Client: The target is a nucleotide-binding universal stress UspA family protein from Streptomyces sp. 840.1.

Target sequence: MMHIPPAHRPKGDGPRTIVTGVDGSPTSLRAAAYAAGLARRQGARMVAVHVIRPPFGANMAPMADIELRGTLKEIAEQVRDDVHDGAEHVGMQVEFVTADGDPYAQLVRVTNQLGADALVVGASTRVGHRIVGSLAVRLVRSGLWPVTVVP

Starting minibinder: MKDYSEKEEEYIDRIENWFYNGDPKKLFLIVPDPNTGDSVELLRNVDDELKVYEFKDFKELLDFLESQI

Computed backbone of the complex, before any changes:
């Protein structure tokens, strides 16, 4: 009987593509740092997704809408820079993607489109057993991907 | 800021690999901040209820996962 060693298996046999949701908060940036370290060690692709959420009552005054959109784009650029700076610190290249809409819906959509294997998200509040944030809870309940939560 | 030790990273990589190659739809992991010494939490979605299991460290969690095969 001959055993074929798995010498050509990818390092760790872990995910090929890891997606992390980032909103610029300290917890989301810690989650991105965790994901970057994991991706580096596993040889995986990492994609950071920032969802731009339109304000309530998007039918407000046109001039206010234009100014708000400009501010949201500037915020997204700052989040991109923060992610890039953190990734450079760990020697990792990270792709950055933006989407417009509901954070949960857009993260699910983009994660599907990328064919991601895993999701890493931050937790913004603590309740009891360290399960926090409606986004993290919704992603876990969806059952679509393995989810790692970074407090 | 303090990072996970090399040993902890080895355990993390094996745990995450276990999740990605298994049936991940009902499980997720809450990792501790390496600076606090907090426990590692594994969560399951059972009949619309999130059940929490705590492990003192990554090794204990890995041993548990490997025992489920």
């Amino acid at each position: 009987m001959m055993h074929i060693p798995p010498a050509h298996r990818p390092k760790g046999d872990g995910p090929r593509t890891i997606v992390t949701g980032v909103d610029g908060s300290p917890t989301s940036l810690r989650a991105a740092a965790y994901a970057a370290g994991l991706a580096r060690r596993q040889g995986a692709r990492m994609v950071a997704v920032h969802v731009i959420r339109p304000p309530f009552g998007a039918n407000m005054a046109p001039m206010a809408d234009i100014e708000l959109r400009g501010t949201l784009k500037e915020i997204a650029e700052q989040v991109r820079d923060d992610v890039h700076d953190g990734a450079e610190h760990v020697g990792m290249q990270v792709e950055f993607v933006t989407a417009d809409g509901d954070p949960y819906a857009q993260l699910v959509r983009v994660t599907n489109q990328l064919g991601a294997d895993a999701l890493v998200v931050g937790a913004s509040t603590r309740v009891g057993h360290r399960i926090v944030g409606s986004l993290a809870v919704r992603l876990v309940r969806s059952g679509l991907w393995p989810v790692t939560v970074v407090p | 800021m303090k990072d996970y030790s090399e040993k902890e990273e080895e355990y993390i990589d094996r745990i995450e690999n276990w999740f990605y190659n298994g049936d991940p739809k009902k499980l997720f992991l809450i990792v501790p901040d390496p600076n606090t010494g907090d426990s590692v939490e594994l969560l399951r979605n059972v009949d619309d209820e999130l059940k929490v299991y705590e492990f003192k460290d990554f090794k204990e969690l890995l041993d548990f996962l490997e025992s489920q095969i």

Consultant: Every structure and every effect on binding here is computed by a model rather than measured.

Client: What happens with P24A and F28M in the binder?

Consultant: This mutant is predicted to bind better and becomes the running best. In the binder's first strand, M28 keeps phenylalanine's contacts with target V140 and V149 and trades V147 for A136 and V137. Loop residue A24 only grazes target P146, where proline rested, while binder L27 gains a backbone hydrogen bond to target V147. Flexible methionine may fit this hydrophobic patch better, though either mutation could be responsible.

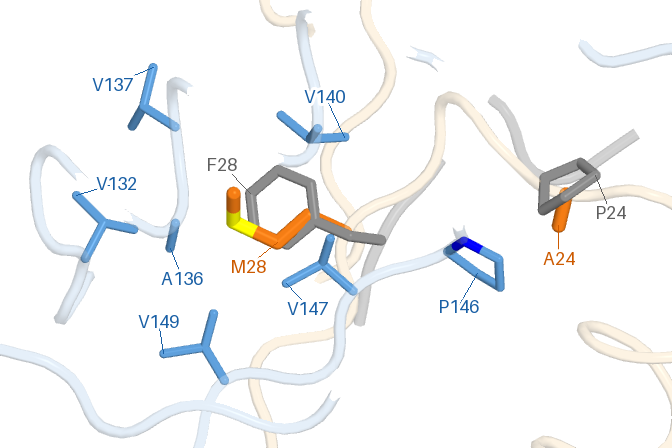
F28M and P24A by target A136, V137, V140 and P146, with old side chains gray, new ones orange and target residues blue. Only one of the repeated predictions is pictured each time, with dashes for its possible hydrogen bonds; only those that persist from model to model count as bonds in the text.

Client: And N17S, in the first helix?

Consultant: Predicted binding is about the same, so N17 stays. Serine only brushes target Q42, suggesting that asparagine's hydrogen bond there is dispensable.

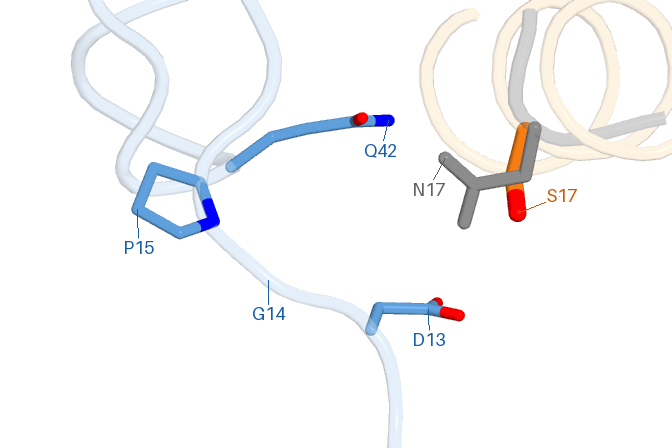
N17S near target D13, G14 and Q42.

Client: What about E16L with E41D?

Consultant: The calculation strongly disfavors the pair. Helix residue E16 hydrogen-bonds to target Y34 and T148, whereas leucine merely lies against target P15 and L38. The pose shifts, and binder D41 forms a salt bridge with target R130. Position 16 may need a polar group, although neither mutation is tested alone.

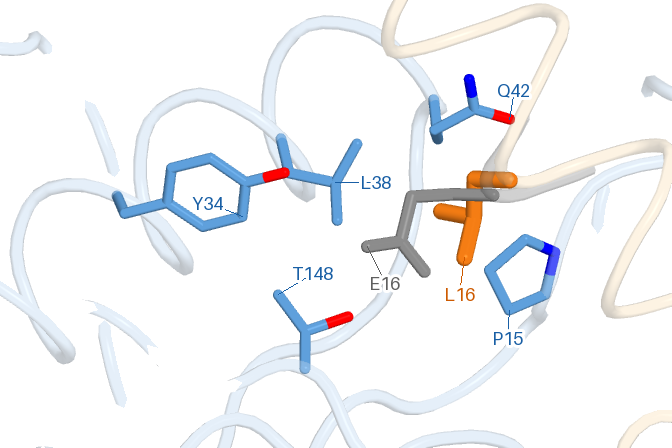
E16L among target P15, Y34, L38 and T148.

Client: How does K26M fare?

Consultant: The modelled interaction hardly changes, and K26 remains. Methionine settles against target G143, which lysine only skims, but that loop contact apparently adds little.

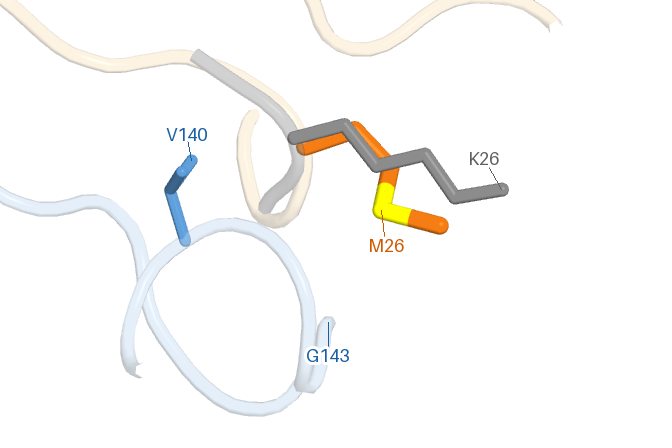
K26M beside target V140 and G143.

Client: And K26F with M28Y?

Consultant: This mutant is predicted to bind far worse. F26 touches target G143, but Y28 loses target A136, V137 and V149, and binder L27 loses its backbone bond to target V147. A rigid ring at 28 may disturb strand pairing, though F26 could share the blame.

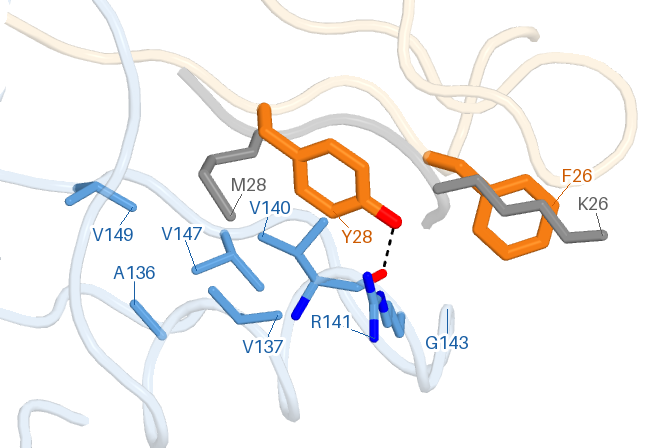
M28Y and K26F near target A136, V140, G143 and V147.

Client: What do W18F and K26I do?

Consultant: They are predicted to impair binding. Helix residue W18 rests on target I4, while the smaller F18 finds no lasting partner, and I26 only grazes target P146. The pose also shifts, so the cause is hard to assign.

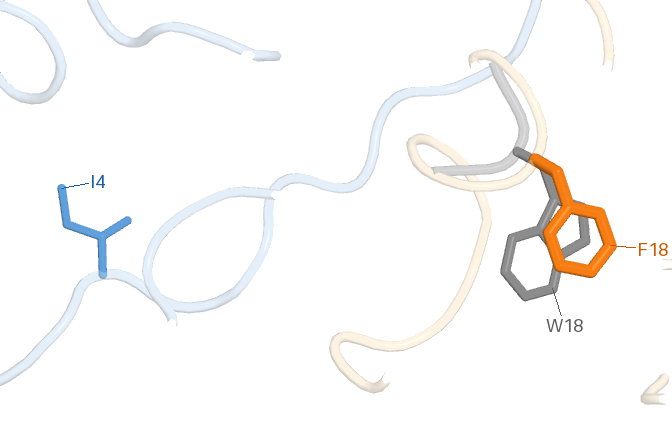
W18F beside target I4.

Client: What about Y20V?

Consultant: The modelled interaction gets stronger, and V20 joins the running best. Tyrosine at this helix position lay against target D117; valine sits on target G14 and P15, and binder N17 also gains contact with that glycine. A compact hydrophobic side chain probably nestles more easily against this target loop.

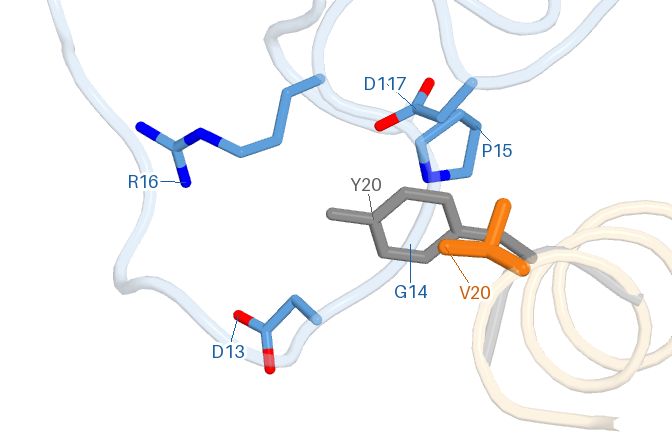
Y20V with target G14, P15 and D117.

Client: And A24S with E41I?

Consultant: The mutant is far less likely to bind, by the model. In the running best, A24 rests on target P146 and E41, in the second strand, brushes target R130. The mutant cannot be placed reliably, so there are no new contacts to explain the result.

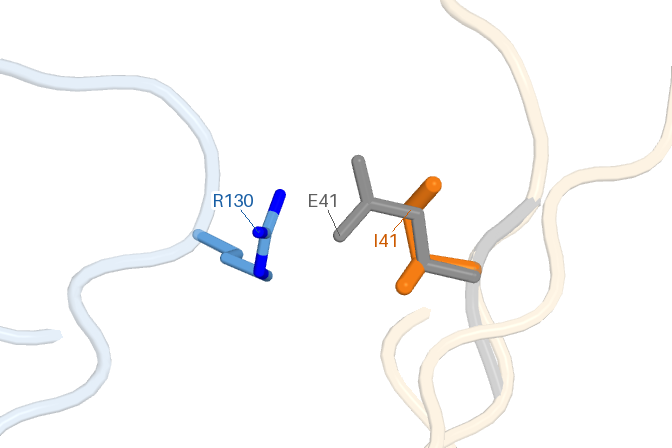
E41I near target R130, with the mutant laid onto the earlier design's pose.

Client: How about Y4M and N45E?

Consultant: Together they are predicted to bind worse. Strand residue E45 adds a salt bridge to asparagine's contact with target R41's distant counterpart, R141, but M4 loses tyrosine's hold on target Y34. Losing that aromatic contact may outweigh the new charge pair.

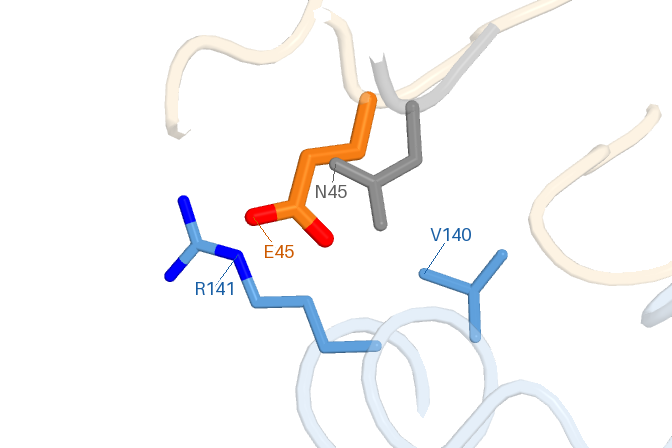
N45E beside target V140 and R141.

Client: What comes of E16H with F19L?

Consultant: The calculation favors this mutant, making it the running best. H16 gives up glutamate's hydrogen bond to target T148 but keeps the one to Y34, and lies against target Y34, L38 and T148. Further along the helix, L19 touches target P146 as phenylalanine did. Histidine's combination of a flat ring and hydrogen bonding may suit the site, though L19 could contribute.

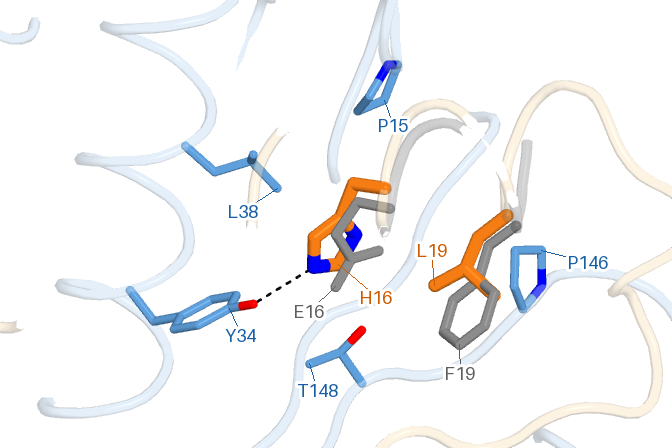
E16H and F19L among target Y34, L38, P146 and T148.

Client: And L29M, in the first strand?

Consultant: Predicted binding holds level, so L29 stays. Methionine loses leucine's contact with target T148 but keeps the backbone bonds to target V147 and V149, which may matter more.

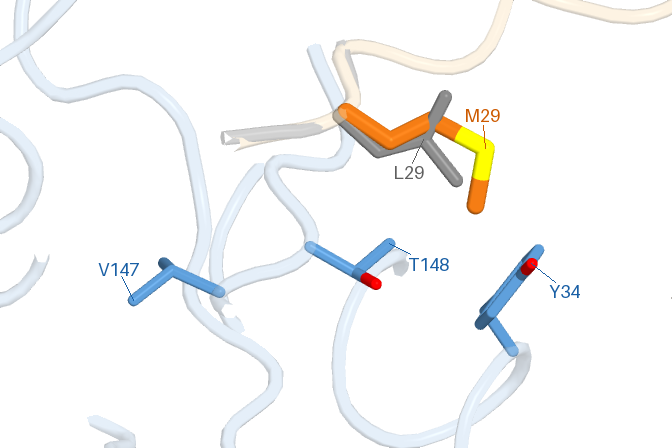
L29M near target Y34, V147 and T148.

Client: What about E9K with L27M?

Consultant: The calculation has no real preference, and neither is kept. K9 replaces the helix's salt bridge from E9 to target R41 with neighboring positive charges. M27 preserves the bond to target V147, which runs through the backbone.

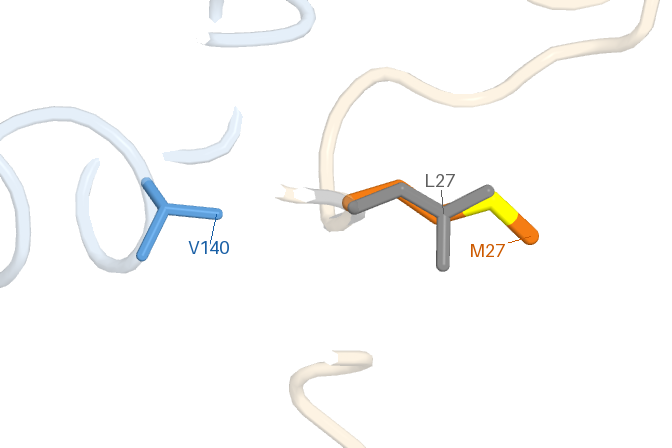
L27M beside target V140.

Client: And N17S with L27M?

Consultant: This mutant is about as likely to bind as the running best, by the model. S17 trades hydrogen bonds with target G14 and Q42 for one with target D13, perhaps compensating, and M27 maintains strand pairing.

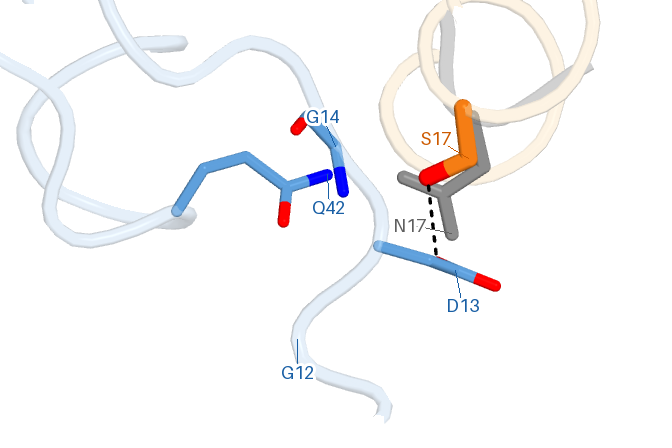
N17S near target D13, G14 and Q42.

Client: What does E9K do alone?

Consultant: It leaves predicted binding essentially unchanged. Lysine still lies against target R41 despite their like charges, so glutamate's salt bridge seems to count for little.

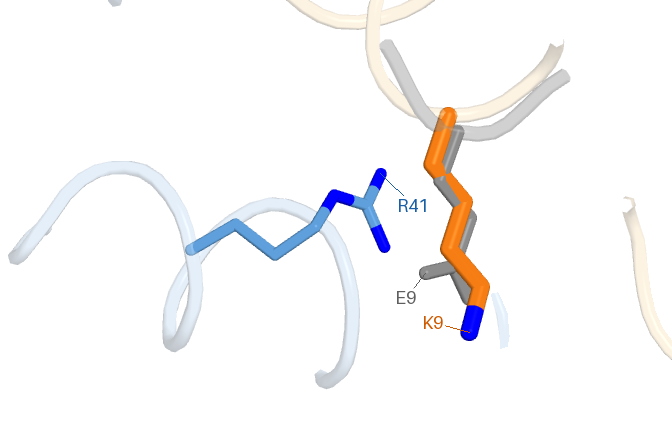
E9K beside target R41.

Client: And E9K with S39D?

Consultant: The modelled interaction stays similar, and neither is adopted. K9 again sits by target R41, while neither serine nor aspartate at loop position 39 makes lasting target contact.

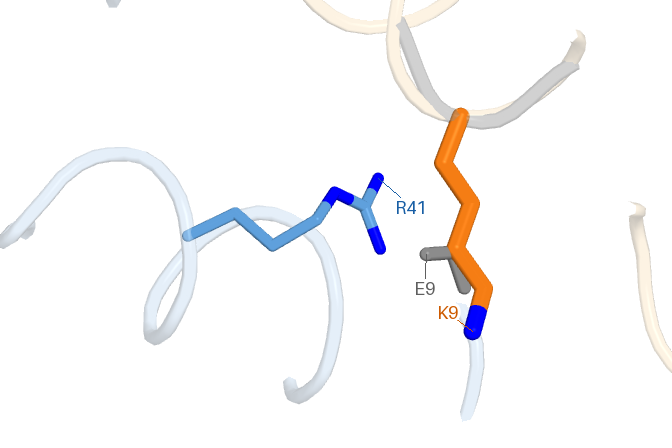
E9K with target R41.

Client: How does L27M fare alone?

Consultant: It is predicted to bind about equally well, so L27 remains. Both residues make the same backbone bond to target V147, which probably explains the tolerance.

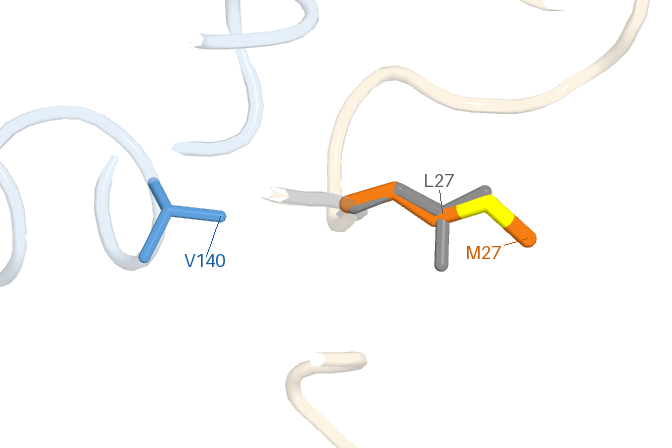
L27M near target V140.

Client: What about N21Q and V31F?

Consultant: The modelled interaction gets much weaker. Helix residue Q21 keeps the hydrogen bond to target D13 and adds target P10. Strand residue F31 retains valine's contacts with target Y34, V149 and V150 and adds T148. These contacts do not explain the drop; crowding by the larger ring is one possibility.

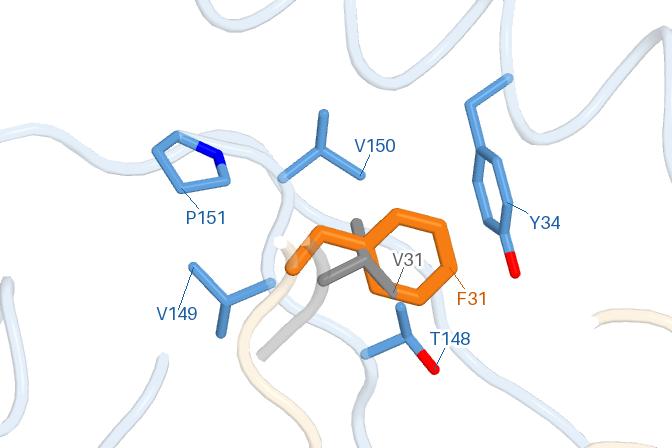
V31F among target Y34, T148, V149 and V150.

Client: And D48L with E54D?

Consultant: They are predicted to impair binding severely. L48 keeps the backbone bond to target R141, and position 54 has no stable target contact either way. Yet the pose shifts, and binder H16 no longer lies against target Y34. Replacing a loop aspartate with leucine might alter the binder's shape, but E54D cannot be excluded.

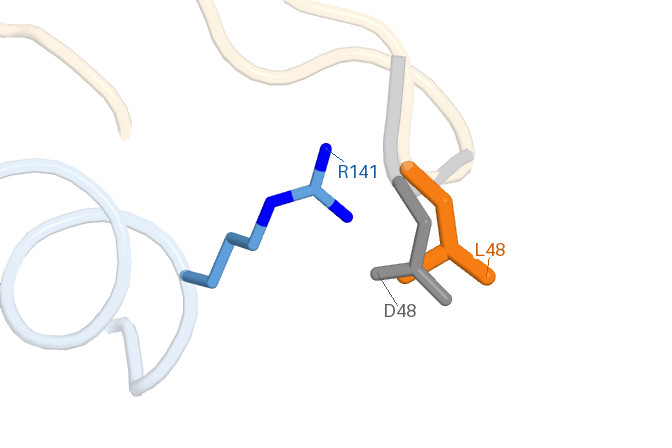
D48L beside target R141.

Client: What does N17S do alone on this running best?

Consultant: Predicted binding is about the same, and N17 stays. Serine bonds to the backbone of target D13 in place of target G14 and Q42, apparently an even exchange.

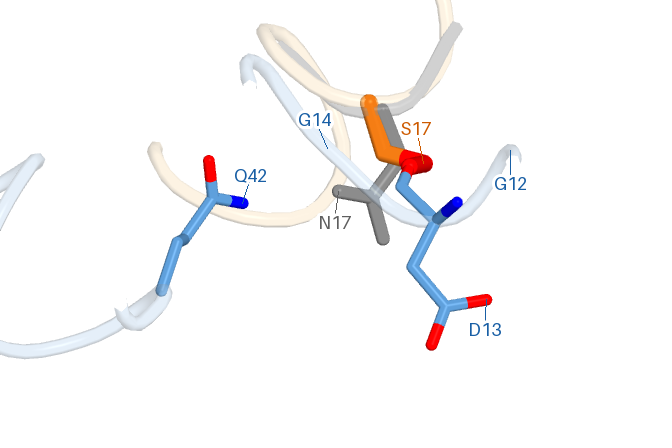
N17S with target G12, D13, G14 and Q42.

Client: Which design is best overall?

Consultant: The one carrying E16H, F19L, Y20V, P24A and F28M. It is predicted to bind far better than the start, with a confidently modelled interface.

Final sequence: MKDYSEKEEEYIDRIHNWLVNGDAKKLMLIVPDPNTGDSVELLRNVDDELKVYEFKDFKELLDFLESQI

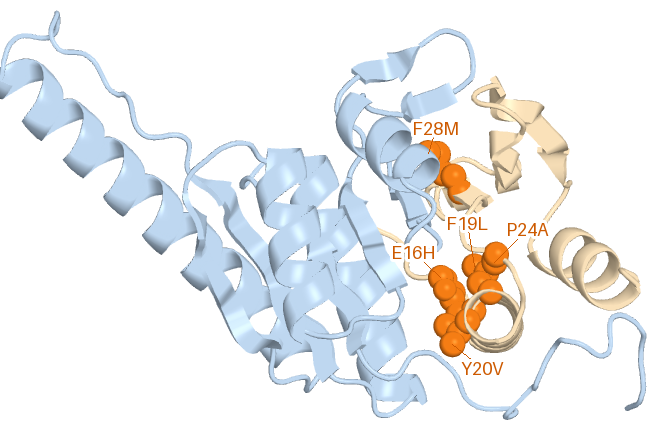
The final complex, with the target pale blue, the binder pale orange and side chains that differ from the start as orange spheres.

Client: What does this target want from a binder?

Consultant: The predictions favor a strand whose backbone, at binder positions 27, 29 and 31, pairs with target V147 and V149. In the favored design, flexible, hydrophobic M28 covers target A136, V137 and V140, and compact V31 meets target Y34 and V150. Binder Y4, I12 and a hydrogen-bonding ring at 16 gather around target Y34, hydrophobic L19 meets target P146, and binder D13 pairs with target R41. A small hydrophobic residue at 20, against target G14 and P15, is the only gain traced to a single mutation.

The calculation tolerates E9K, N17S and methionine at 26, 27 or 29. It disfavors mutants with aromatics at 28 or 31, leucine at 16 or 48, A24S with E41I, or replacements of Y4 or W18, though all these warnings come from paired mutations. Extra contacts or salt bridges alone do not ensure better predicted binding.